Side-chain substitutions in a minibinder against a lipocalin-like protein

The target was a lipocalin-like domain-containing protein from Gemmatimonas, possibly a single domain of it.

Target sequence: MTGSFIACGNDSPTESDGLSGTYIATTLRITPTGQASIDALAQGGSMTVVINDNRSTGGSLTLPAVVTGGAALTASLAGTAVQTGGTIRFQHSADTFVRDLTFTVGAGVLTVTDQAAGSARFTIRLSRQ

Starting binder, 63 residues: NITFSADMSDEEYEEALEKFAKKMEERMKKGLGAFFGYMLFFYEYIKRDLKRRLREKRKKKKQ

A model of the two together, with the target as the first chain:
């Protein structure tokens, strides 16, 4: 391989090239134990996660009072992302339920399907923009 | 109304958390306990985040 213009075409970009970006929740459903599920996006909530090439993160989680049962909540999702094979976890400074979830990595999406965290279950789809 | 955000002082955050806890208590007394478990879920995360904020404040005081 030394000094060759024959591109070693088998050297594909790393997994990091397929993960970085700005993700916006297109599904955010919360089902507290023993309660009806809530479509947080339909109620005006939002979730944005930015994943940088170095695996630092940014973004925010916003939940209106109708979702929480009595208080509007806005939290920063700044921190780091840790990938293990086909999954990713977030290590944000703010202590939110997002820290307790394991997302499955897909083509341009990060998903959680009916996964328990604390006393609730979550279904989330983060779609890369 | 009750709001939790990153730009609040620690005192404002604590006051908001006390109001939220009081609202949960009032709903239990009125027999609206169907929403209690869900308010409790968010209360626990908000309380944990306040604890983190206070730890960070102590670390800054060392400087």
């Amino acid at each position: 391989m030394t000094g060759s213009f024959i591109a070693c075409g088998n050297d594909s970009p790393t997994e990091s090239d397929g993960l970085s970006g700005t993700y916006i929740a297109t599904t955010l459903r919360i089902t507290p134990t023993g309660q009806a599920s809530i479509d947080a996006l339909a109620q005006g909530g939002s979730m944005t996660v930015v994943i940088n090439d170095n695996r630092s993160t940014g973004g925010s989680l916003t939940l209106p009072a109708v979702v929480t049962g009595g208080a509007a909540l806005t939290a920063s999702l700044a921190g780091t992302a840790v990938q293990t094979g086909g999954t990713i976890r977030f290590q944000h400074s703010a202590d939110t339920f997002v820290r307790d979830l394991t997302f499955t990595v897909g083509a341009g999406v990060l998903t959680v399907t009916d996964q328990a965290a604390g006393s609730a279950r979550f279904t989330i789809r983060l779609s890369r923009q | 109304n009750i709001t939790f955000s990153a730009d609040m002082s620690d005192e404002e955050y604590e006051e908001a958390l006390e109001k939220f806890a009081k609202k949960m208590e009032e709903r239990m007394k009125k027999g609206l306990g169907a929403f209690f478990g869900y308010m409790l879920f968010f209360y626990e995360y908000i309380k944990r985040d306040l604890k983190r904020r206070l730890r960070e404040k102590r670390k800054k005081k060392k400087q």

The site combined an exposed strand at target Ala72 to Thr74, a largely nonpolar surface including Pro32, Val67, Phe97 and Phe122, and the acidic Asp95 and Asp100. The binder paired a short strand with the target's, set its first helix beside target Gly69 to Ala71, and laid its second helix across the rest.

All structures and binding outcomes here were computed, not measured. Each candidate was compared with the baseline, the best design up to that point.

1. T3V/D49E was predicted to improve binding. In the binder's second helix, Glu49 kept the aspartate's hydrogen bond to the target's Asp95 backbone but rested against Ala94 instead of Asp95, while binder Phe41 gained contact with target Phe97. Strand residue Val3, like the threonine, only grazed target Ala72. Glutamate's extra reach may have helped, though neither substitution was tested alone. Both entered the baseline.

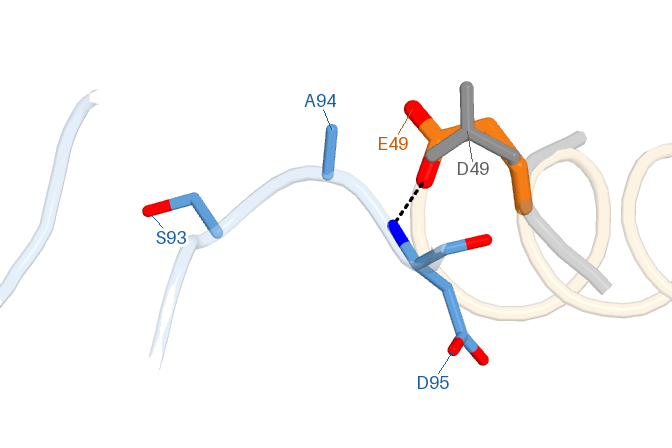
D49E beside target Ser93, Ala94 and Asp95, with the old side chain gray, the new one orange and target residues blue. These views use one predicted model apiece and draw its polar contacts as dashes; some don't hold up in repeat predictions, and the text doesn't count them.

2. F4L/F41M was predicted to impair binding severely, and the binder could not be placed reliably. Its Phe4 had lain against target Ala71 and Leu73 within the paired strand, and its Phe41 against Phe97, Ser119, Ala120 and Phe122. Losing both broad rings probably left these surfaces poorly covered.

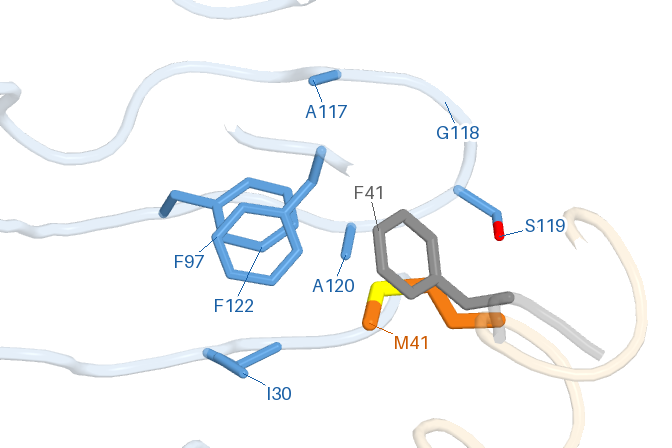
F41M near target Phe97, Ala120 and Phe122.

3. F4M/Y38L came out behind in the prediction. Binder Met4 shifted along the target strand, its backbone bonding to Thr74 and Ser76 instead of Ala72 and Thr74. In the second helix, Leu38 still met target Pro32 and Ile38 but lost the tyrosine's hydrogen bond to the Ala36 backbone. Either the shifted pairing or the missing bond could have been responsible.

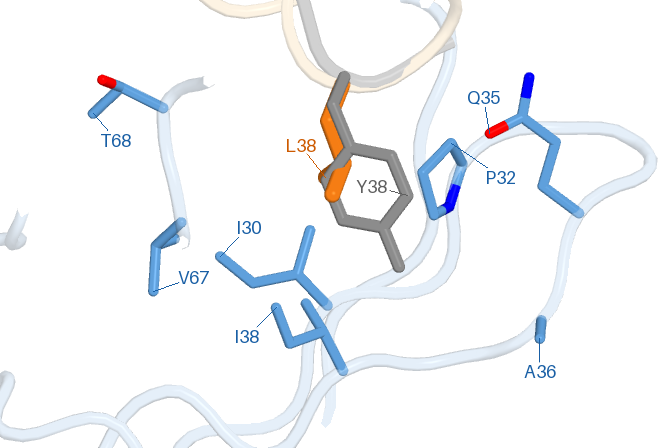
Y38L near target Pro32, Ala36 and Ile38.

4. R27Y/F41M was predicted to be very harmful and yielded no dependable model of the complex. Arg27, in the binder's first helix, had hydrogen-bonded to the backbone of target Gly69, a link that a shorter, stiffer tyrosine might not reproduce. The ring at binder position 41 was also removed again, so the cause remained ambiguous.

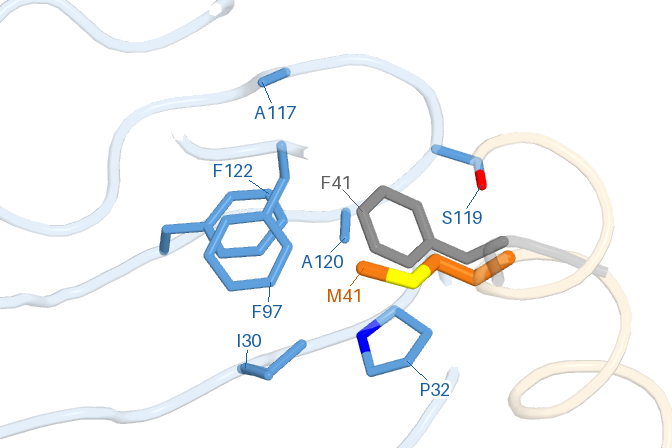
F41M among target Ile30, Pro32, Phe97 and Phe122.

5. F42W/E49D was predicted to bind more weakly. Binder Phe42 had sat against target Leu63, Val67 and Thr68; the larger tryptophan left Val67 and reached Ile30, Leu73 and Phe97. Nearby, binder Tyr38 switched its hydrogen bond from target Ala36 to Val67, and binder Phe41 lost Phe97. The added bulk seemed to displace its neighbors, although the return to aspartate at 49, which gave up target Ala94, may also have mattered.

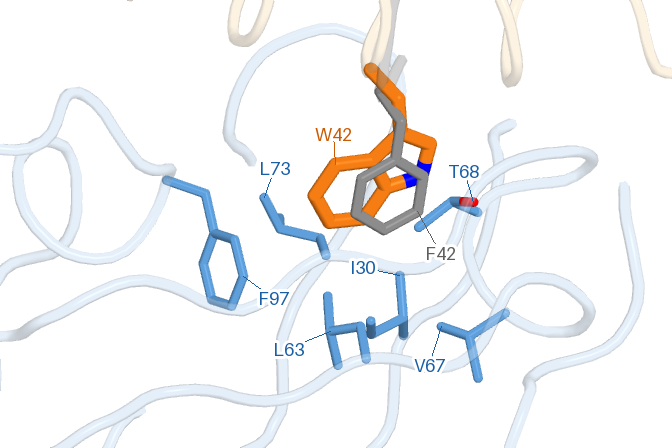
F42W among target Ile30, Leu63, Val67, Leu73 and Phe97.

6. F4Y/E49Q fell far behind in the prediction, with the binder's position left uncertain. Tyrosine added a hydroxyl to the ring that had faced nonpolar target Ala71 and Leu73, while glutamine removed the charge from the residue bonded to the Asp95 backbone. Burying that hydroxyl could have been costly, but the two effects were not separated.

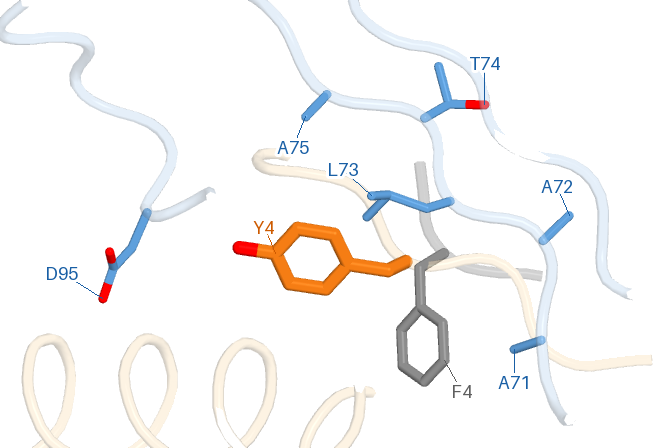
F4Y beside target Ala71 to Ala75.

7. F42H was predicted to impair binding greatly, and no convincing bound arrangement emerged. This lone substitution put a smaller, polar ring where the binder's phenylalanine had met target Leu63, Val67 and Thr68. Histidine's nitrogens need hydrogen-bond partners, which this mostly nonpolar patch probably could not supply.

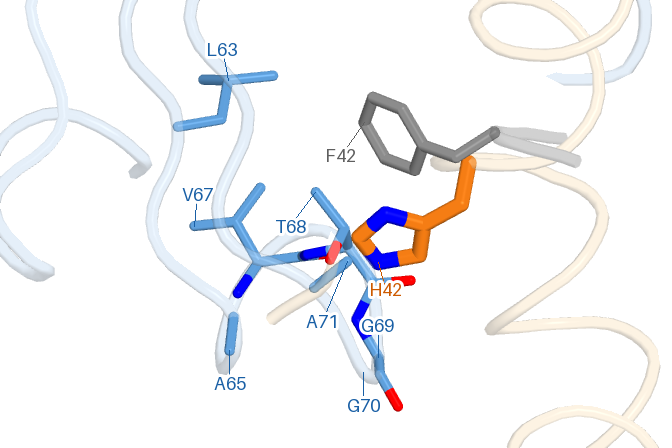
F42H, overlaid on the baseline's pose, near target Leu63, Val67 and Thr68.

8. I46Q was predicted to bind much more tightly. Ile46, in the binder's second helix, had pressed against target Leu73, whereas glutamine hardly reached it. Binder Phe42 now met Leu73 and Ala71 instead of Leu63, binder Phe41 exchanged Phe97 for Ile30, and binder Phe4 lost Leu73. Removing a branched side chain may have let the rings settle more favorably, since glutamine formed no notable contact itself. I46Q was carried forward.

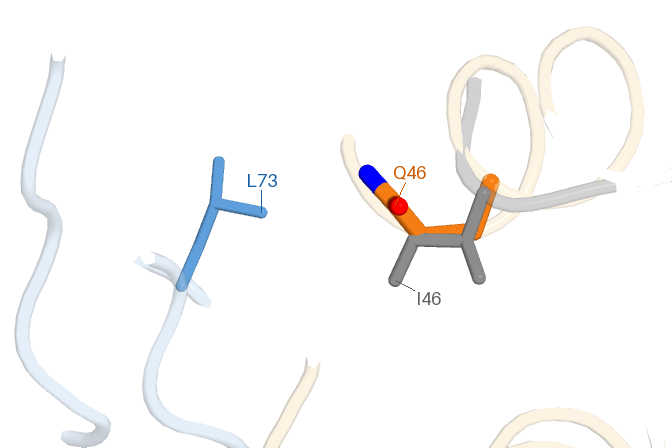
I46Q beside target Leu73.

9. F41M/E49G was predicted to weaken binding sharply. Binder Phe41 had spanned target Ile30, Pro32, Ser119, Ala120 and Phe122, but methionine retained only Ala120. Gly49 lost the hydrogen bond to the target's Asp95 backbone, and glycine also tends to destabilize helices. Binder Arg48 ended up near the like-charged target Arg99, another possible cost.

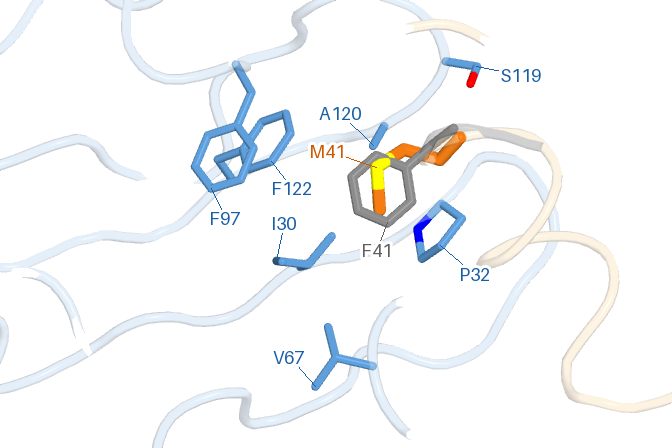
F41M near target Ile30, Pro32, Ala120 and Phe122.

10. R27A/R52M came out far behind in the prediction, and its docking was unreliable. The binder's arginines, one on each helix, had hydrogen-bonded to the backbones of target Gly69 and Ser93. Neither replacement side chain could donate such a bond, suggesting that at least one of these links helped position the binder.

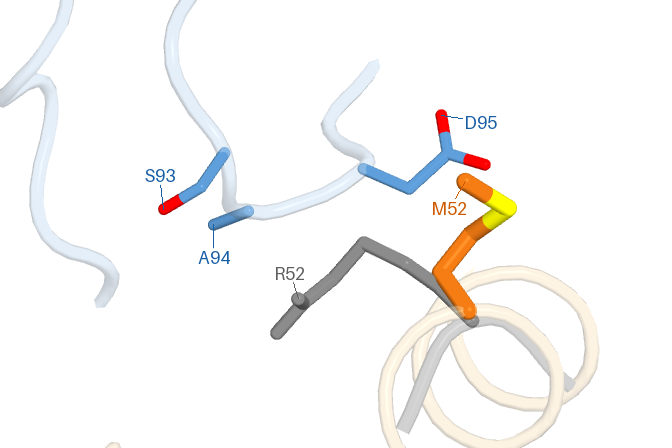
R52M, superposed on the baseline's pose, beside target Ser93, Ala94 and Asp95.

11. N1Q/A6S was predicted to be helpful. Just past the binder's strand, Ser6 kept the alanine's backbone bond to target Thr74, added contact with Ala75 and Ser76, and hydrogen-bonded to the Ser76 backbone. Terminal Gln1 merely brushed target Ala65 and Ala72, where asparagine had made no lasting contact. Serine, small and polar enough to suit an exposed strand edge, was the likelier contributor. Both joined the baseline.

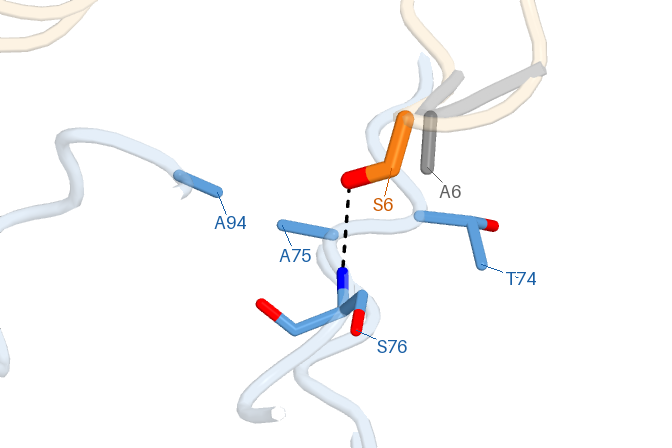
A6S alongside target Thr74, Ala75 and Ser76.

12. A34E/F35Y was predicted to be harmless but brought no clear gain. Early in the binder's second helix, Glu34 lost the alanine's faint contact with target Gln35, and Tyr35 picked up a similarly faint one. These peripheral positions apparently tolerated added polarity. The baseline stood.

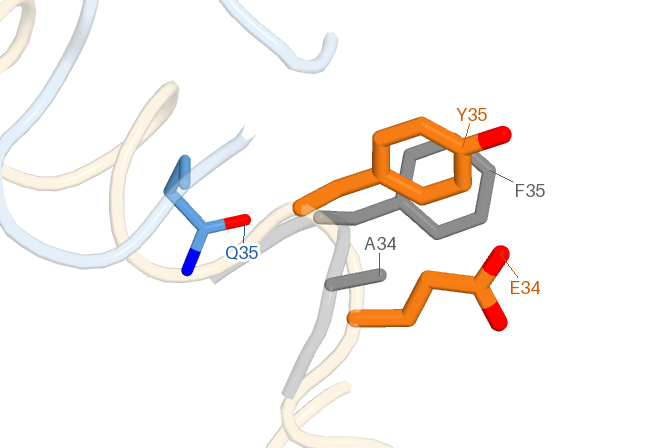
A34E/F35Y near target Gln35.

13. Y45F/K62Q was predicted to bind far more weakly. Binder Tyr45, in the second helix, had lain against target Thr96, Phe97 and Asp100 and hydrogen-bonded to Asp100. Phenylalanine kept Thr96 and Phe97 and reached Ala117 but, lacking the hydroxyl, lost Asp100. Binder position 62 stayed clear of the target, pointing to the hydroxyl as the likely cause.

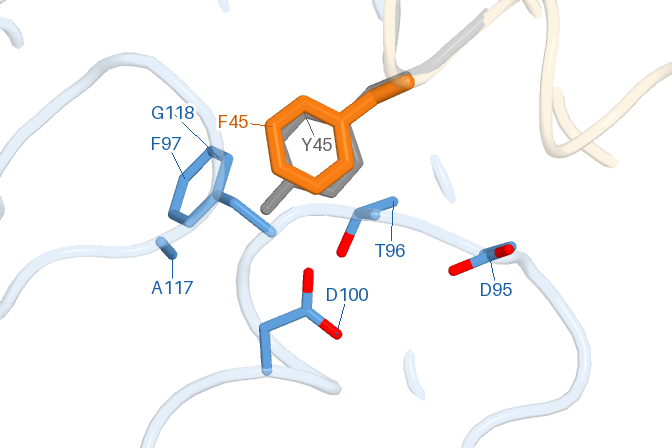
Y45F near target Thr96, Phe97, Asp100 and Ala117.

14. K61E left predicted binding essentially unchanged. Neither lysine nor glutamate at this position near the binder's C-terminus engaged the target, which plausibly explained why even a charge reversal was tolerated. It was not retained.

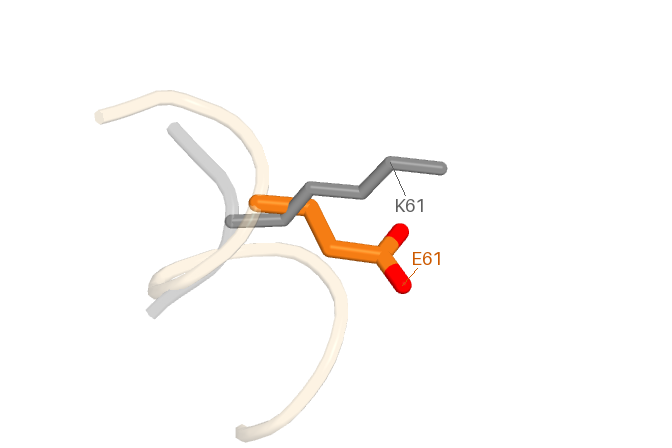
K61E, with no target residue near enough to be drawn.

15. F41L was predicted to impair binding. Binder Leu41 held on to target Ala120 but lost Ile30, Pro32, Ser119 and Phe122, and the hydrogen bond from binder Glu44 to target Ser119 disappeared. New contacts from binder Tyr38 and Phe42 did not compensate. Made alone, this substitution suggested that hydrophobicity was insufficient here without the ring's size and shape.

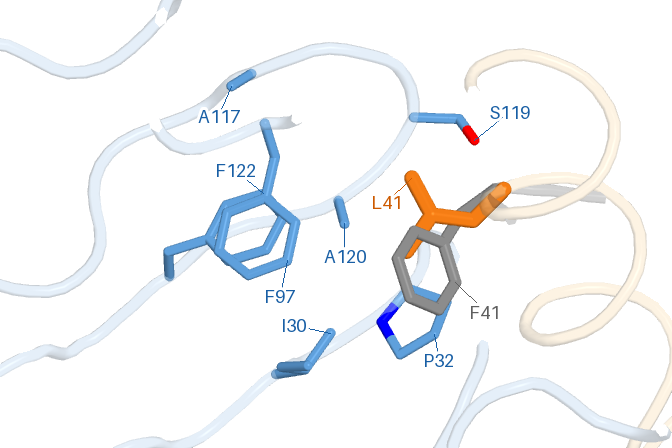
F41L near target Ile30, Pro32, Ala120 and Phe122.

16. Y45F/K47L was predicted to be very harmful. Binder Phe45 again touched target Thr96, Phe97 and Ala117 without bonding to Asp100, while binder position 47 made no persistent contact before or after. A new hydrogen bond from binder Glu44 to the target's Ser119 backbone did not offset the loss.

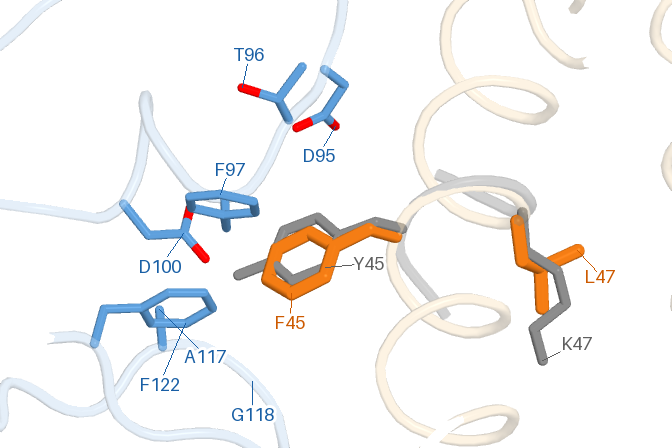
Y45F/K47L, with target Thr96, Phe97, Asp100 and Ala117.

17. V3I/F41Y came out far behind in the prediction and had no trustworthy binding mode. Binder Val3 had only skimmed target Ala72, so suspicion fell mainly on Tyr41. Its hydroxyl may have been crowded or left unpaired among target Ile30, Pro32, Ala120 and Phe122.

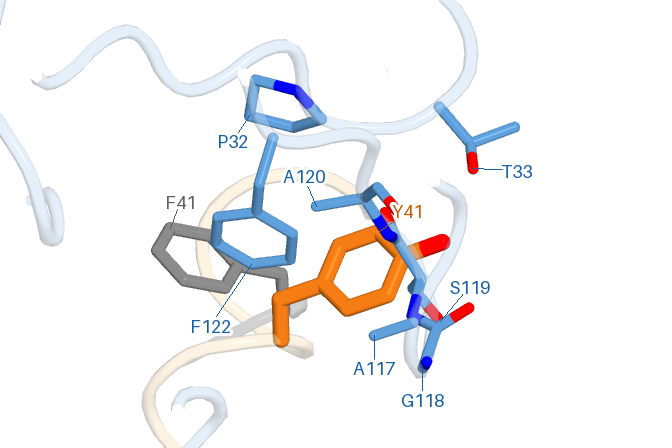
F41Y, laid onto the baseline's pose, near target Pro32, Ala120 and Phe122.

18. E14A/Y45F was predicted to impair binding severely. Position 14, in the binder's first helix, lay away from the interface, while binder Phe45 kept only target Phe97. Y45F had now fared poorly alongside three different noncontacting substitutions, strongly implicating the lost hydrogen bond to target Asp100.

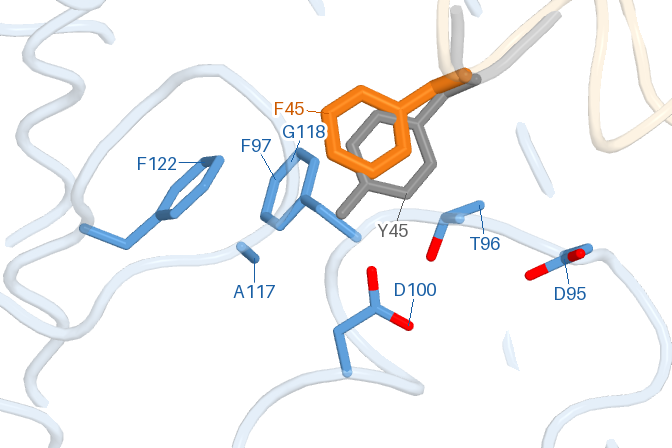
Y45F near target Thr96, Phe97 and Asp100.

The best design overall was candidate 11, carrying N1Q/T3V/A6S/I46Q/D49E. It had a confidently modelled interface and was predicted to bind much more tightly than the starting binder.

Final binder: QIVFSSDMSDEEYEEALEKFAKKMEERMKKGLGAFFGYMLFFYEYQKRELKRRLREKRKKKKQ

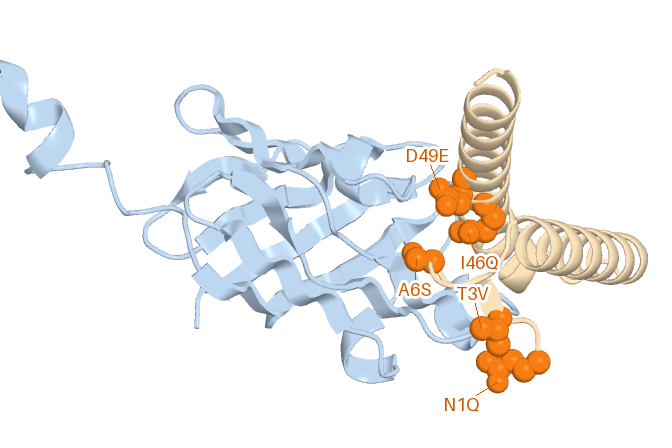
The whole final complex, with the target pale blue, the binder pale orange and side chains that differ from the start as orange spheres.

For this target, the predictions favored an aromatic core on the binder's second helix: phenylalanine at 41 against target Ile30, Pro32 and Phe122, phenylalanine at 42 against Thr68, Ala71 and Leu73, and tyrosine at 45 bonded to Asp100. At binder position 46, they preferred glutamine to branched isoleucine.

With less certainty, because these were changed only in pairs, they favored binder Phe4 and Ser6 along the target strand, and binder Arg27, Tyr38, Glu49 and Arg52 for hydrogen bonds to the target backbone. Binder Arg48 formed salt bridges with target Asp95 and Asp100 but was never varied, while binder positions 34, 35 and 61 appeared tolerant. The predictions argued against replacing the ring at 41 with an aliphatic chain, making the rings at 41 or 42 larger or more polar, and removing the hydroxyl at 45.